# Designing a minibinder against RsfS

Target, ribosomal silencing factor RsfS: MAIAGKELAIACARAAEEIQAEDICVLDLTGVSTLTDFMVVCSGTSLPHLKAVMRDVEKDVIEKFATSPAQAEGGSDSRWMVLDYIDVMVHVMHQELRDLYGLEDLWAEGKEVEWQDTAE

Starting minibinder, 67 residues: NLEKIIEKMKKLIEEKAGMIPPSYAKDPYIFLNYIKRLYESGASEDFVKKMIDRLKKAFEDYLKESQ

The two are predicted to dock like this:
């Protein structure tokens, strides 16, 4: 069953958490940006891990929700990878590039979304 | 070539800034800055062009909403 919007962004964040992506942030950009409705940003410090995060997020969302990105960017040597679902954009970035480019600072007016399950 | 296109977009945004609804006044600059950072990081020209096209479409929509 396909998902989109906020539910898709949350699914991406949870998939990234499952493979231990760091500093996962989900921003609601509706009414703020026309780039996308939701932004997911996460990071890591090794290229193999970043590749695994990108791959496993894409796979998990396909397997659970039959949802594929419209496009993806980032080759085998890239430290900034993008899964573009149009209304959700997922950024998997080496921590050094995340610090350098400061994507969260660009969208400081975005509203943070609670994405983690609160299990009992 | 992409640098020139990005610079032309910046000038267009500056020329039309007064026509953008106040709630979105910063958005074209933020979007363009995002595109510039992607380009500088080494993103493919095809991906950068697609983001530029998305910005152009969004900007056209802003202008229609203002008038």
């Amino acid at each position: 069953m396909a998902i989109a919007g906020k539910e898709l962004a949350i699914a991406c964040a949870r998939a990234a958490e499952e493979i231990q992506a760091e500093d996962i942030c989900v921003l609601d950009l509706t009414g703020v940006s026309t780039l996308t409705d939701f932004m997911v940003v996460c990071s890591g410090t090794s290229l193999p891990h970043l590749k695994a995060v990108m791959r496993d997020v894409e796979k998990d969302v396909i397997e659970k929700f039959a949802t594929s990105p419209a496009q993806a960017e980032g080759g085998s040597d890239s430290r900034w990878m993008v899964l573009d679902y149009i209304d959700v954009m997922v950024h998997v970035m080496h921590q050094e590039l995340r610090d350098l480019y400061g994507l969260e600072d660009l969208w400081a007016e975005g509203k943070e979304v609670e994405w983690q399950d609160t299990a009992e | 070539n992409l640098e020139k296109i990005i610079e032309k977009m910046k000038k267009l945004i500056e020329e039309k800034a007064g026509m953008i609804p106040p709630s979105y006044a910063k958005d074209p600059y933020i979007f363009l800055n995002y595109i510039k950072r992607l380009y500088e990081s080494g993103a493919s020209e095809d991906f950068v062009k697609k983001m530029i096209d998305r910005l152009k479409k969004a900007f056209e929509d802003y202008l229609k909403e203002s008038q």

The target site spans a loop carrying Thr34 and Leu35, strands presenting Trp80 and the acidic Glu73 and Asp84, and a hydrophobic patch around Tyr101, Leu106 and Trp107. The binder meets it with helices 2 and 3 and their connecting loop.

All structures and binding effects here are computed, not measured, and may be mistaken. Each variant is built on the best design so far, called the parent, and edits always name binder residues.

## 1. Y24R, K50W, R54Y

Which ranks higher, the parent or the Y24R, K50W, R54Y variant? The parent is predicted to bind far more strongly.

Its Tyr24 rests on target Gly31 and Val32, its Lys50 hydrogen-bonds to target Gln71, and its Arg54 engages target Asp84 and the Leu35 backbone. The variant cannot be placed reliably, so its contacts are unknown and no single edit takes the blame.

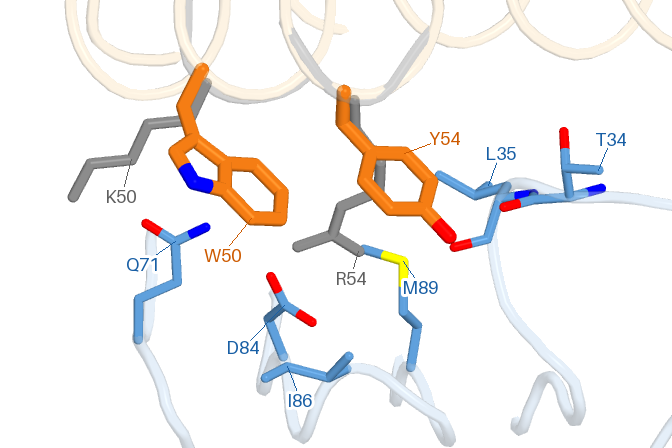
R54Y and K50W overlaid on the parent's pose, with old side chains gray, new ones orange, and target residues including Gln71 and Asp84 blue. These views use one predicted model apiece and draw its polar contacts as dashes; only those that persist from model to model count as bonds in the text.

## 2. F31A

Does F31A improve affinity? Yes, predicted affinity rises, and this variant becomes the parent.

Alanine at this helix 2 position touches target Leu35, as phenylalanine does, but the binder shifts and its Asp27 loses hydrogen bonds to target Ser33 and Thr34. Removing the bulky ring may let the helix settle more comfortably.

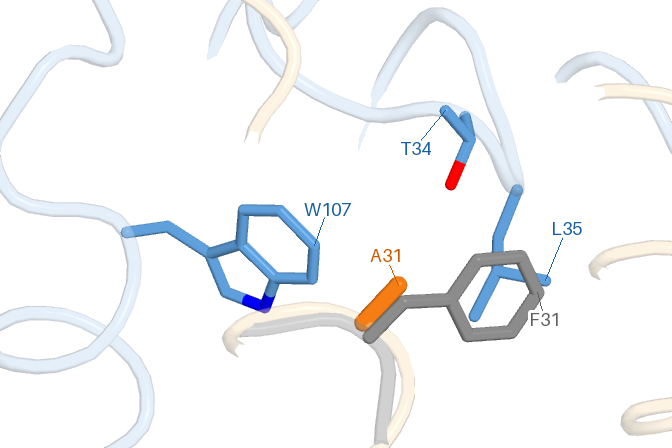
F31A beside target Thr34, Leu35 and Trp107.

## 3. R37M, F47Y, K50I

Should someone ordering R37M, F47Y, K50I expect better or worse binding? Better, by prediction, and all three edits are kept.

Binder Tyr47 uses its added hydroxyl to hydrogen-bond to target Asp84. Binder Met37 gives up arginine's hydrogen bond but still lies against target Trp80, Tyr101 and Leu106, a surface plausibly suited to an uncharged chain. Position 50 only grazes target Gln71 either way. The contributions cannot be separated.

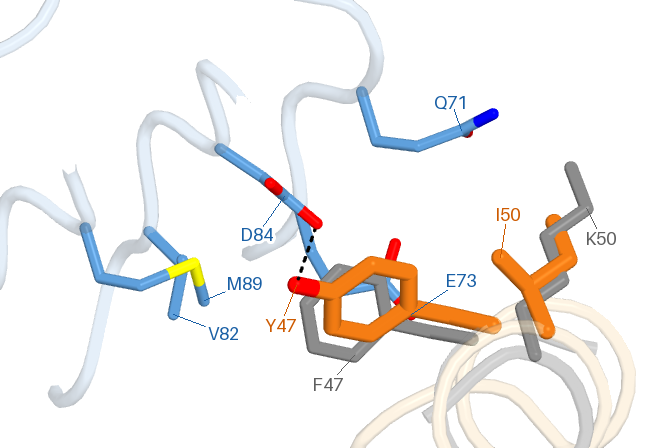
F47Y and K50I near target Gln71, Glu73 and Asp84.

## 4. P28E, R54K, L55I

Would P28E, R54K, L55I bind better or worse than the parent? Worse, according to the prediction.

Binder Lys54 hydrogen-bonds to the target's Leu35 backbone but lacks arginine's salt bridge to Asp84. Binder Glu28 loosens contact with target Thr34, while binder Ile55 gains target Leu35. The missing bridge is a likely cause, though not an isolated one.

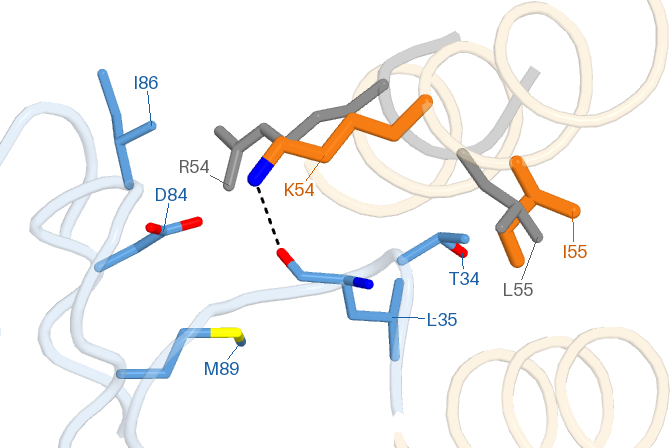
R54K and L55I near target Leu35, Asp84 and Ile86.

## 5. R54H

Which way does affinity move with R54H? Predicted affinity moves downward.

Histidine still touches target Leu35 but loses Ile86 and the Asp84 salt bridge. Shorter and mostly neutral, it probably cannot replace arginine's long reach and positive charge.

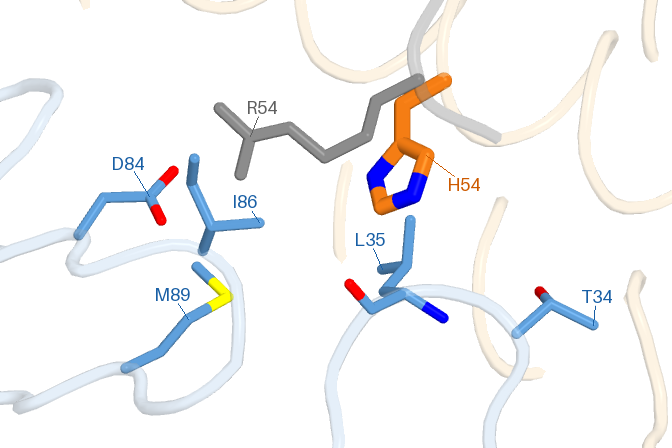
R54H near target Leu35, Asp84 and Ile86.

## 6. K8D, Y34Q

Between K8D, Y34Q and the parent, which binds more strongly? The variant is predicted to be stronger and becomes the parent.

Binder Gln34 retains tyrosine's hydrogen bond to target His91 and adds one to Trp107, still nestling among the target's leucines. An amide may suit these ring nitrogens. Binder Asp8, in helix 1, makes no lasting contact, but an indirect contribution remains possible.

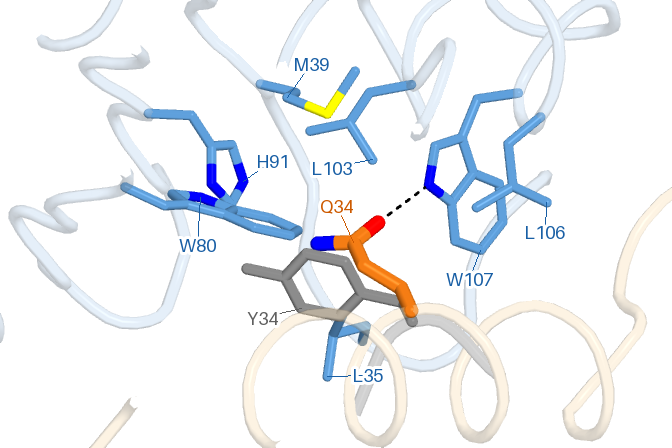
Y34Q among target Leu35, His91, Leu106 and Trp107.

## 7. A25K

Can you tell whether A25K improves affinity? Predicted affinity holds steady, and the parent stays.

Alanine only brushes target Gly31, and lysine only brushes Gly31 and Val32. The added charge finds no partner at this edge of the site.

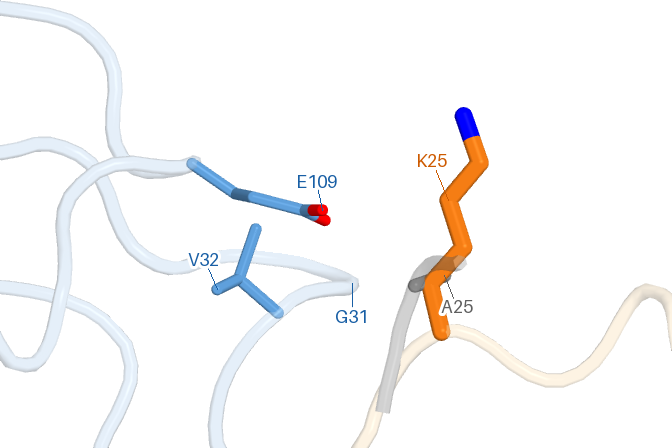
A25K near target Gly31, Val32 and Glu109.

## 8. P28N, Q34N, M37I

If you order P28N, Q34N, M37I, should you expect tighter or weaker binding? Weaker, the prediction says.

Binder Asn28 gains a hydrogen bond to target Thr34, and binder Ile37 keeps target Trp80 and Tyr101. Binder Asn34 holds the bond to target Trp107 but loses His91 and Leu103. The shorter amide may lack reach, although the other edits could matter too.

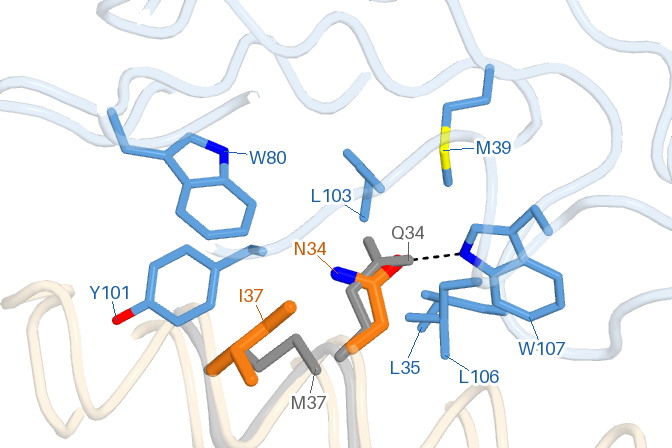
Q34N and M37I near target Trp80, Tyr101 and Trp107.

## 9. A43K

Would A43K bind better or worse than the parent? Neither; modelled binding is about the same, and the edit is not kept.

This loop position trades contact with target Glu73 for packing and a backbone hydrogen bond at Trp80. Meanwhile binder Leu38 loses target Val82, so gains and losses may cancel.

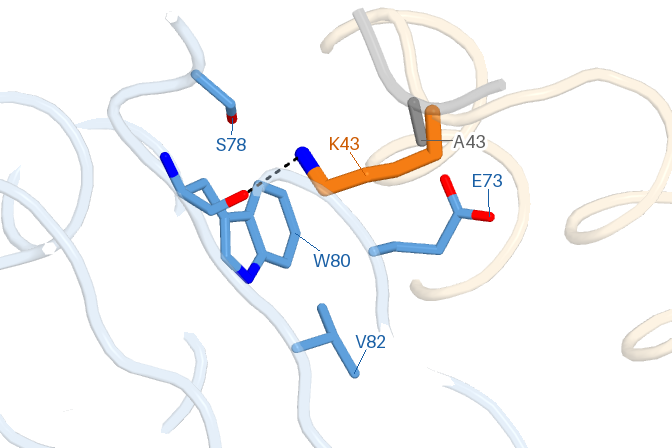
A43K near target Glu73, Trp80 and Val82.

## 10. I35V, L38E, R54Q

In which direction do I35V, L38E and R54Q take affinity? Steeply downward, by prediction.

No dependable pose emerges. In the parent, Ile35 touches target Leu35, Leu38 covers target Trp80 and Val82, and Arg54 pairs with target Asp84. Putting an acid against hydrophobic residues and removing the bridging charge could both be costly.

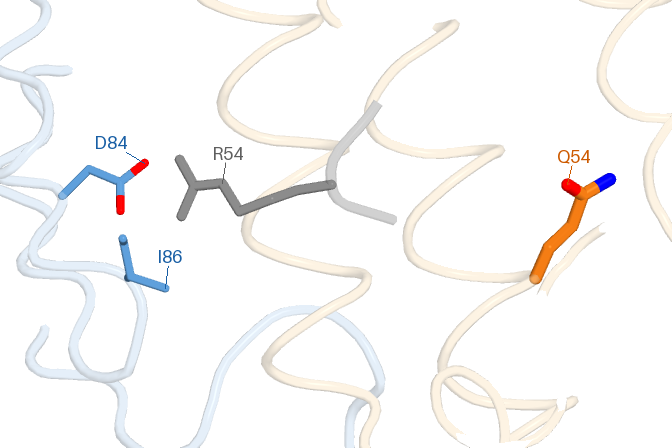
R54Q overlaid on the parent's pose, beside target Asp84 and Ile86.

## 11. D27Q, P28L, S41G

How does D27Q, P28L, S41G rank against the parent? The variant is predicted to bind more strongly and is carried forward.

Binder Gln27 packs against target Val32, which aspartate only skims, and hydrogen-bonds to the Gly31 backbone. Binder Leu28 sits more fully on target Thr34 than proline does, while binder Gly41 gives up most contact with target Trp80. A closer fit along the target loop may explain the joint gain.

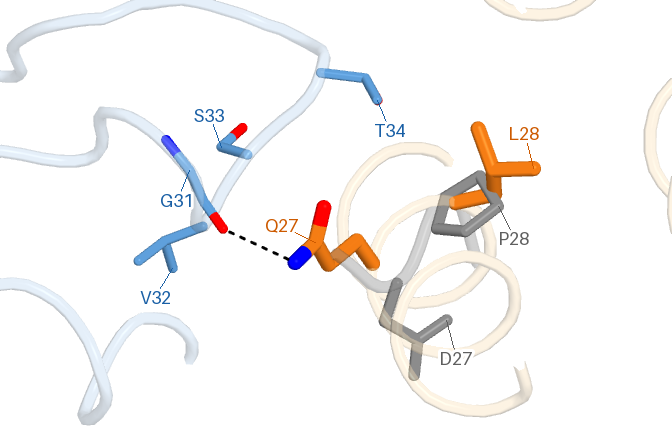
D27Q and P28L along target Gly31 to Thr34.

## 12. Y24H, K26N, E40Q

Do Y24H, K26N and E40Q improve affinity? No, computed affinity is steady, so the parent remains.

Binder His24 loses target Thr34, binder Asn26 loses the salt bridge to target Glu109, and position 40 still hardly meets target Tyr101. These peripheral contacts may be dispensable, or offset by a new hydrogen bond from binder Arg54 to the target's Leu35 backbone.

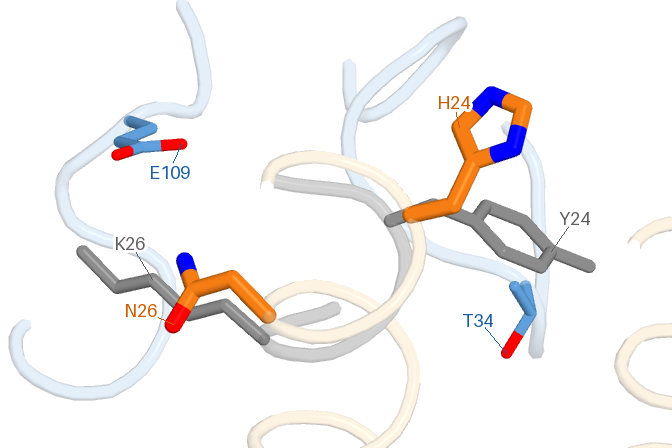
K26N and Y24H near target Thr34 and Glu109.

## 13. Q27K, M37F, M51I

Would ordering Q27K, M37F, M51I get you a stronger or weaker binder? Neither is predicted, and the parent stands.

Binder Lys27 reproduces glutamine's contacts with target Gly31 and Val32. Binder Phe37 adds target Leu106, whereas binder Ile51 loses methionine's packing against target Leu35 and Met89. The changes may balance out.

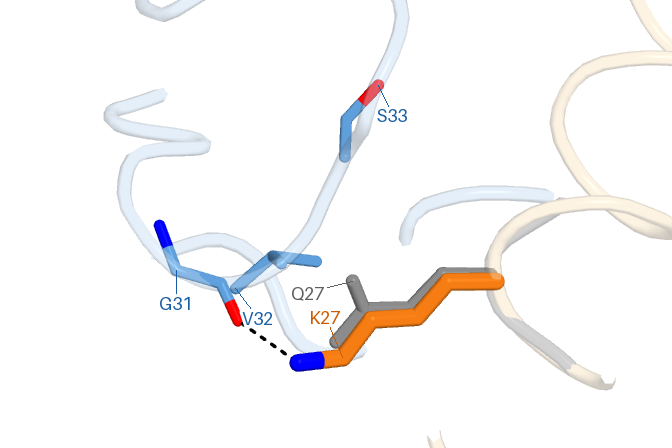
Q27K beside target Gly31, Val32 and Ser33.

## 14. Q27Y, I30W, L38W

Would Q27Y, I30W, L38W bind better or worse than the parent? Far worse, in the prediction.

All three rings find partners: Tyr27 at target Thr34 and Leu106, Trp30 across the hydrophobic patch, and Trp38 at target Val82, Met89 and His91. But the binder moves, losing its hydrogen bond to target Gly31 and salt bridge to Glu109. The combined bulk probably forces helix 2 into a poorer position.

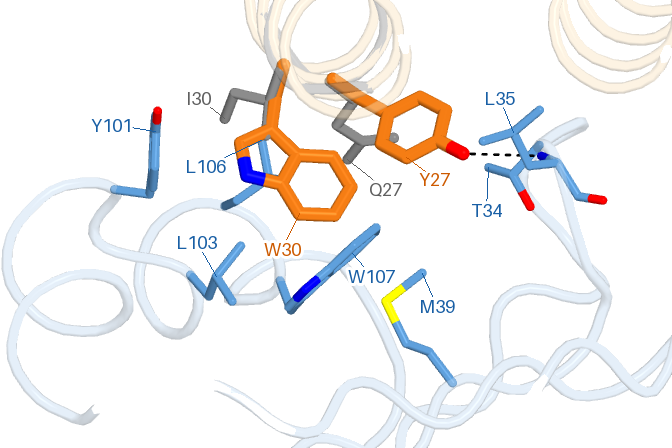
I30W and Q27Y near target Thr34, Tyr101 and Leu106, with the parent overlaid on the new pose.

## 15. Q27T, Q34Y, Y62F

Where does affinity go with Q27T, Q34Y and Y62F? Predicted affinity stays put, as does the parent.

Binder Thr27 keeps target Val32 but loses the Gly31 bond. Binder Tyr34 exchanges the hydrogen bond to target Trp107 for broader packing that includes Met39, and position 62 has no stable contact either way. Tyrosine at 34 thus seems workable in this combination.

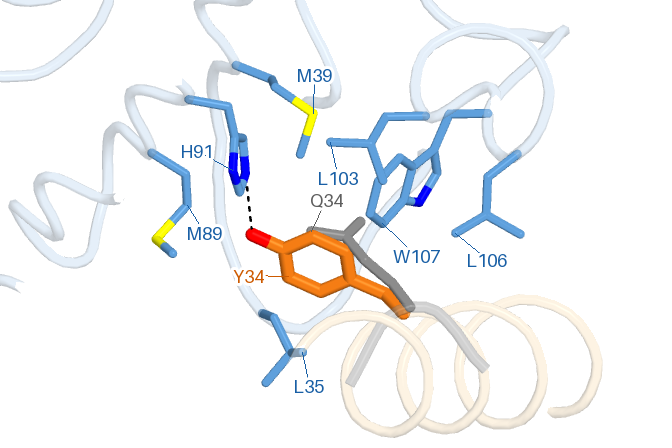
Q34Y among target Met39, His91 and Trp107.

## 16. Q34Y, S44R, R54N

Is affinity improved by Q34Y, S44R and R54N? No, predicted affinity drops sharply.

Binder Tyr34 packs as in variant 15, and binder Arg44 replaces serine's side-chain hydrogen bond to target Glu73 with a salt bridge. Binder Asn54 loses target Asp84 and has no lasting contact. Given R54H, that loss is the leading suspect, though S44R is untested alone.

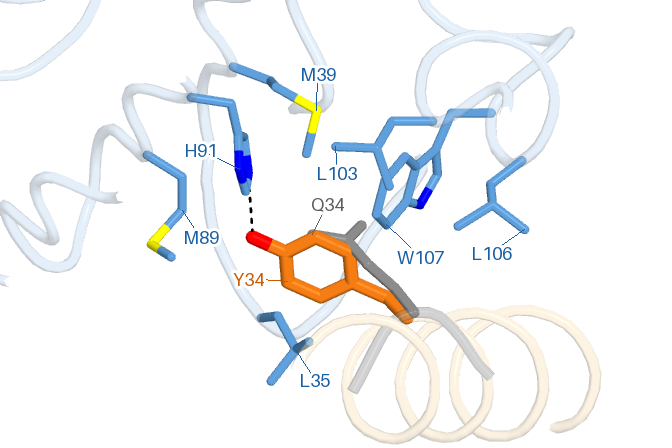
Q34Y near target Leu35, His91 and Leu106.

## 17. K10R, Y29M, A43K

Before ordering K10R, Y29M, A43K, should you anticipate better or worse binding? Better binding is predicted, and all three edits are adopted.

Where alanine barely reaches target Glu73, binder Lys43 lies against Glu73, Trp80 and Val82 and bonds to the Trp80 backbone. Binder positions 10 and 29 have no steady contact before or after. Since A43K alone is neutral on an earlier parent, contacts do not fully explain the gain.

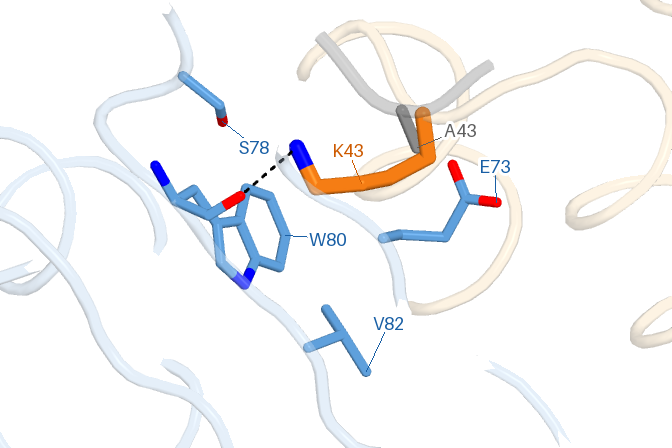
A43K beside target Glu73, Trp80 and Val82.

## 18. K36I, M51L

Which is stronger, K36I, M51L or the parent? Neither; their predicted binding looks equivalent, and the parent is retained.

Binder position 36 stays out of steady contact. Binder Leu51 keeps target Leu35 but loses Met89, suggesting some latitude in hydrophobic shape here.

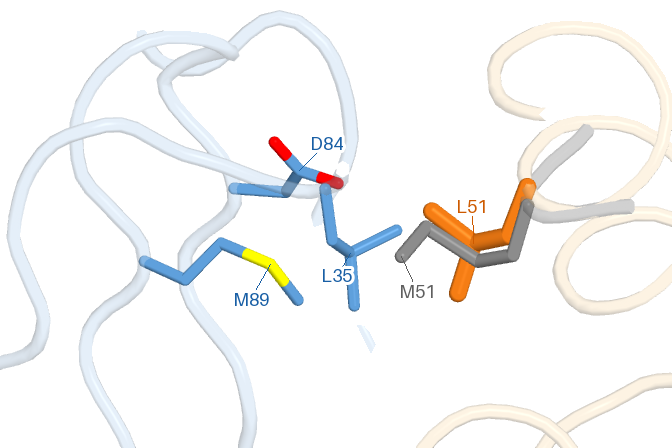
M51L near target Leu35, Asp84 and Met89.

## 19. A31G, I35L, I50S

Which way do A31G, I35L and I50S shift affinity? Downward, as computed.

Binder Gly31 loses most of alanine's contact with target Leu35 and Trp107, and binder Ser50 lets go of target Gln71. The binder's new Leu35 still touches the target's Leu35. Thinner packing and glycine's weak helix preference may both contribute.

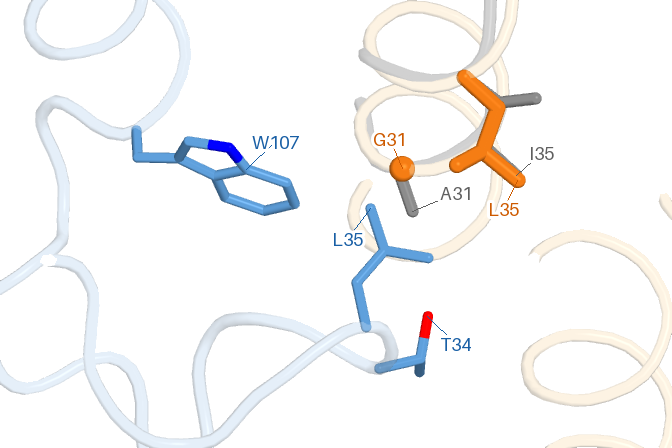
A31G and I35L near target Thr34, Leu35 and Trp107.

## The final design

Variant 17 is the overall best. It has a confidently modelled interface and is predicted to bind far better than the start. It carries K8D, K10R, D27Q, P28L, Y29M, F31A, Y34Q, R37M, S41G, A43K, F47Y and K50I.

Final sequence: NLEKIIEDMRKLIEEKAGMIPPSYAKQLMIALNQIKMLYEGGKSEDYVKIMIDRLKKAFEDYLKESQ

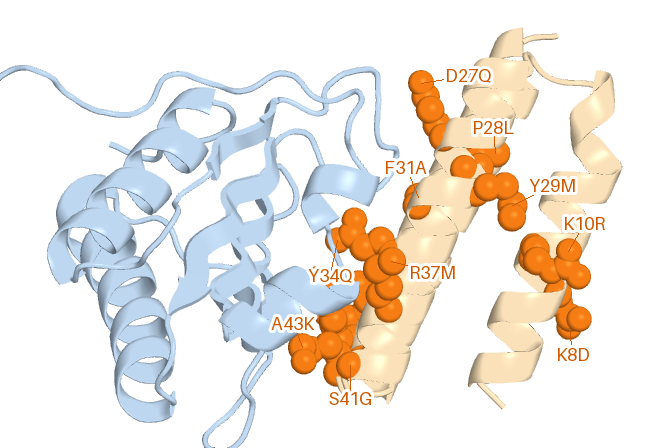
The final complex, with the target pale blue, the binder pale orange and side chains that differ from the start as orange spheres.

## What RsfS wants from a binder

On binder helix 3, the predictions favor Arg54 paired with target Asp84; every variant replacing it fares worse. Binder Tyr47 bonds to the same acid, and position 51 accepts several hydrophobic shapes. In the binder's loop, Lys43 and Ser44 engage target Trp80 and Glu73, though neither shows an isolated benefit.

On helix 2, they favor a small alanine at 31 against target Leu35, and glutamine or tyrosine at 34, long enough to reach target His91. Nonpolar chains at 30, 35, 37 and 38 cover the target's leucines and aromatic rings, while glutamine or lysine at 27 reaches its Gly31 backbone.

The predictions discourage losing binder Arg54 above all. On evidence from combined edits, they also disfavor crowding helix 2 with large rings, placing an acid at 38, and trimming to glycine at 31 or asparagine at 34.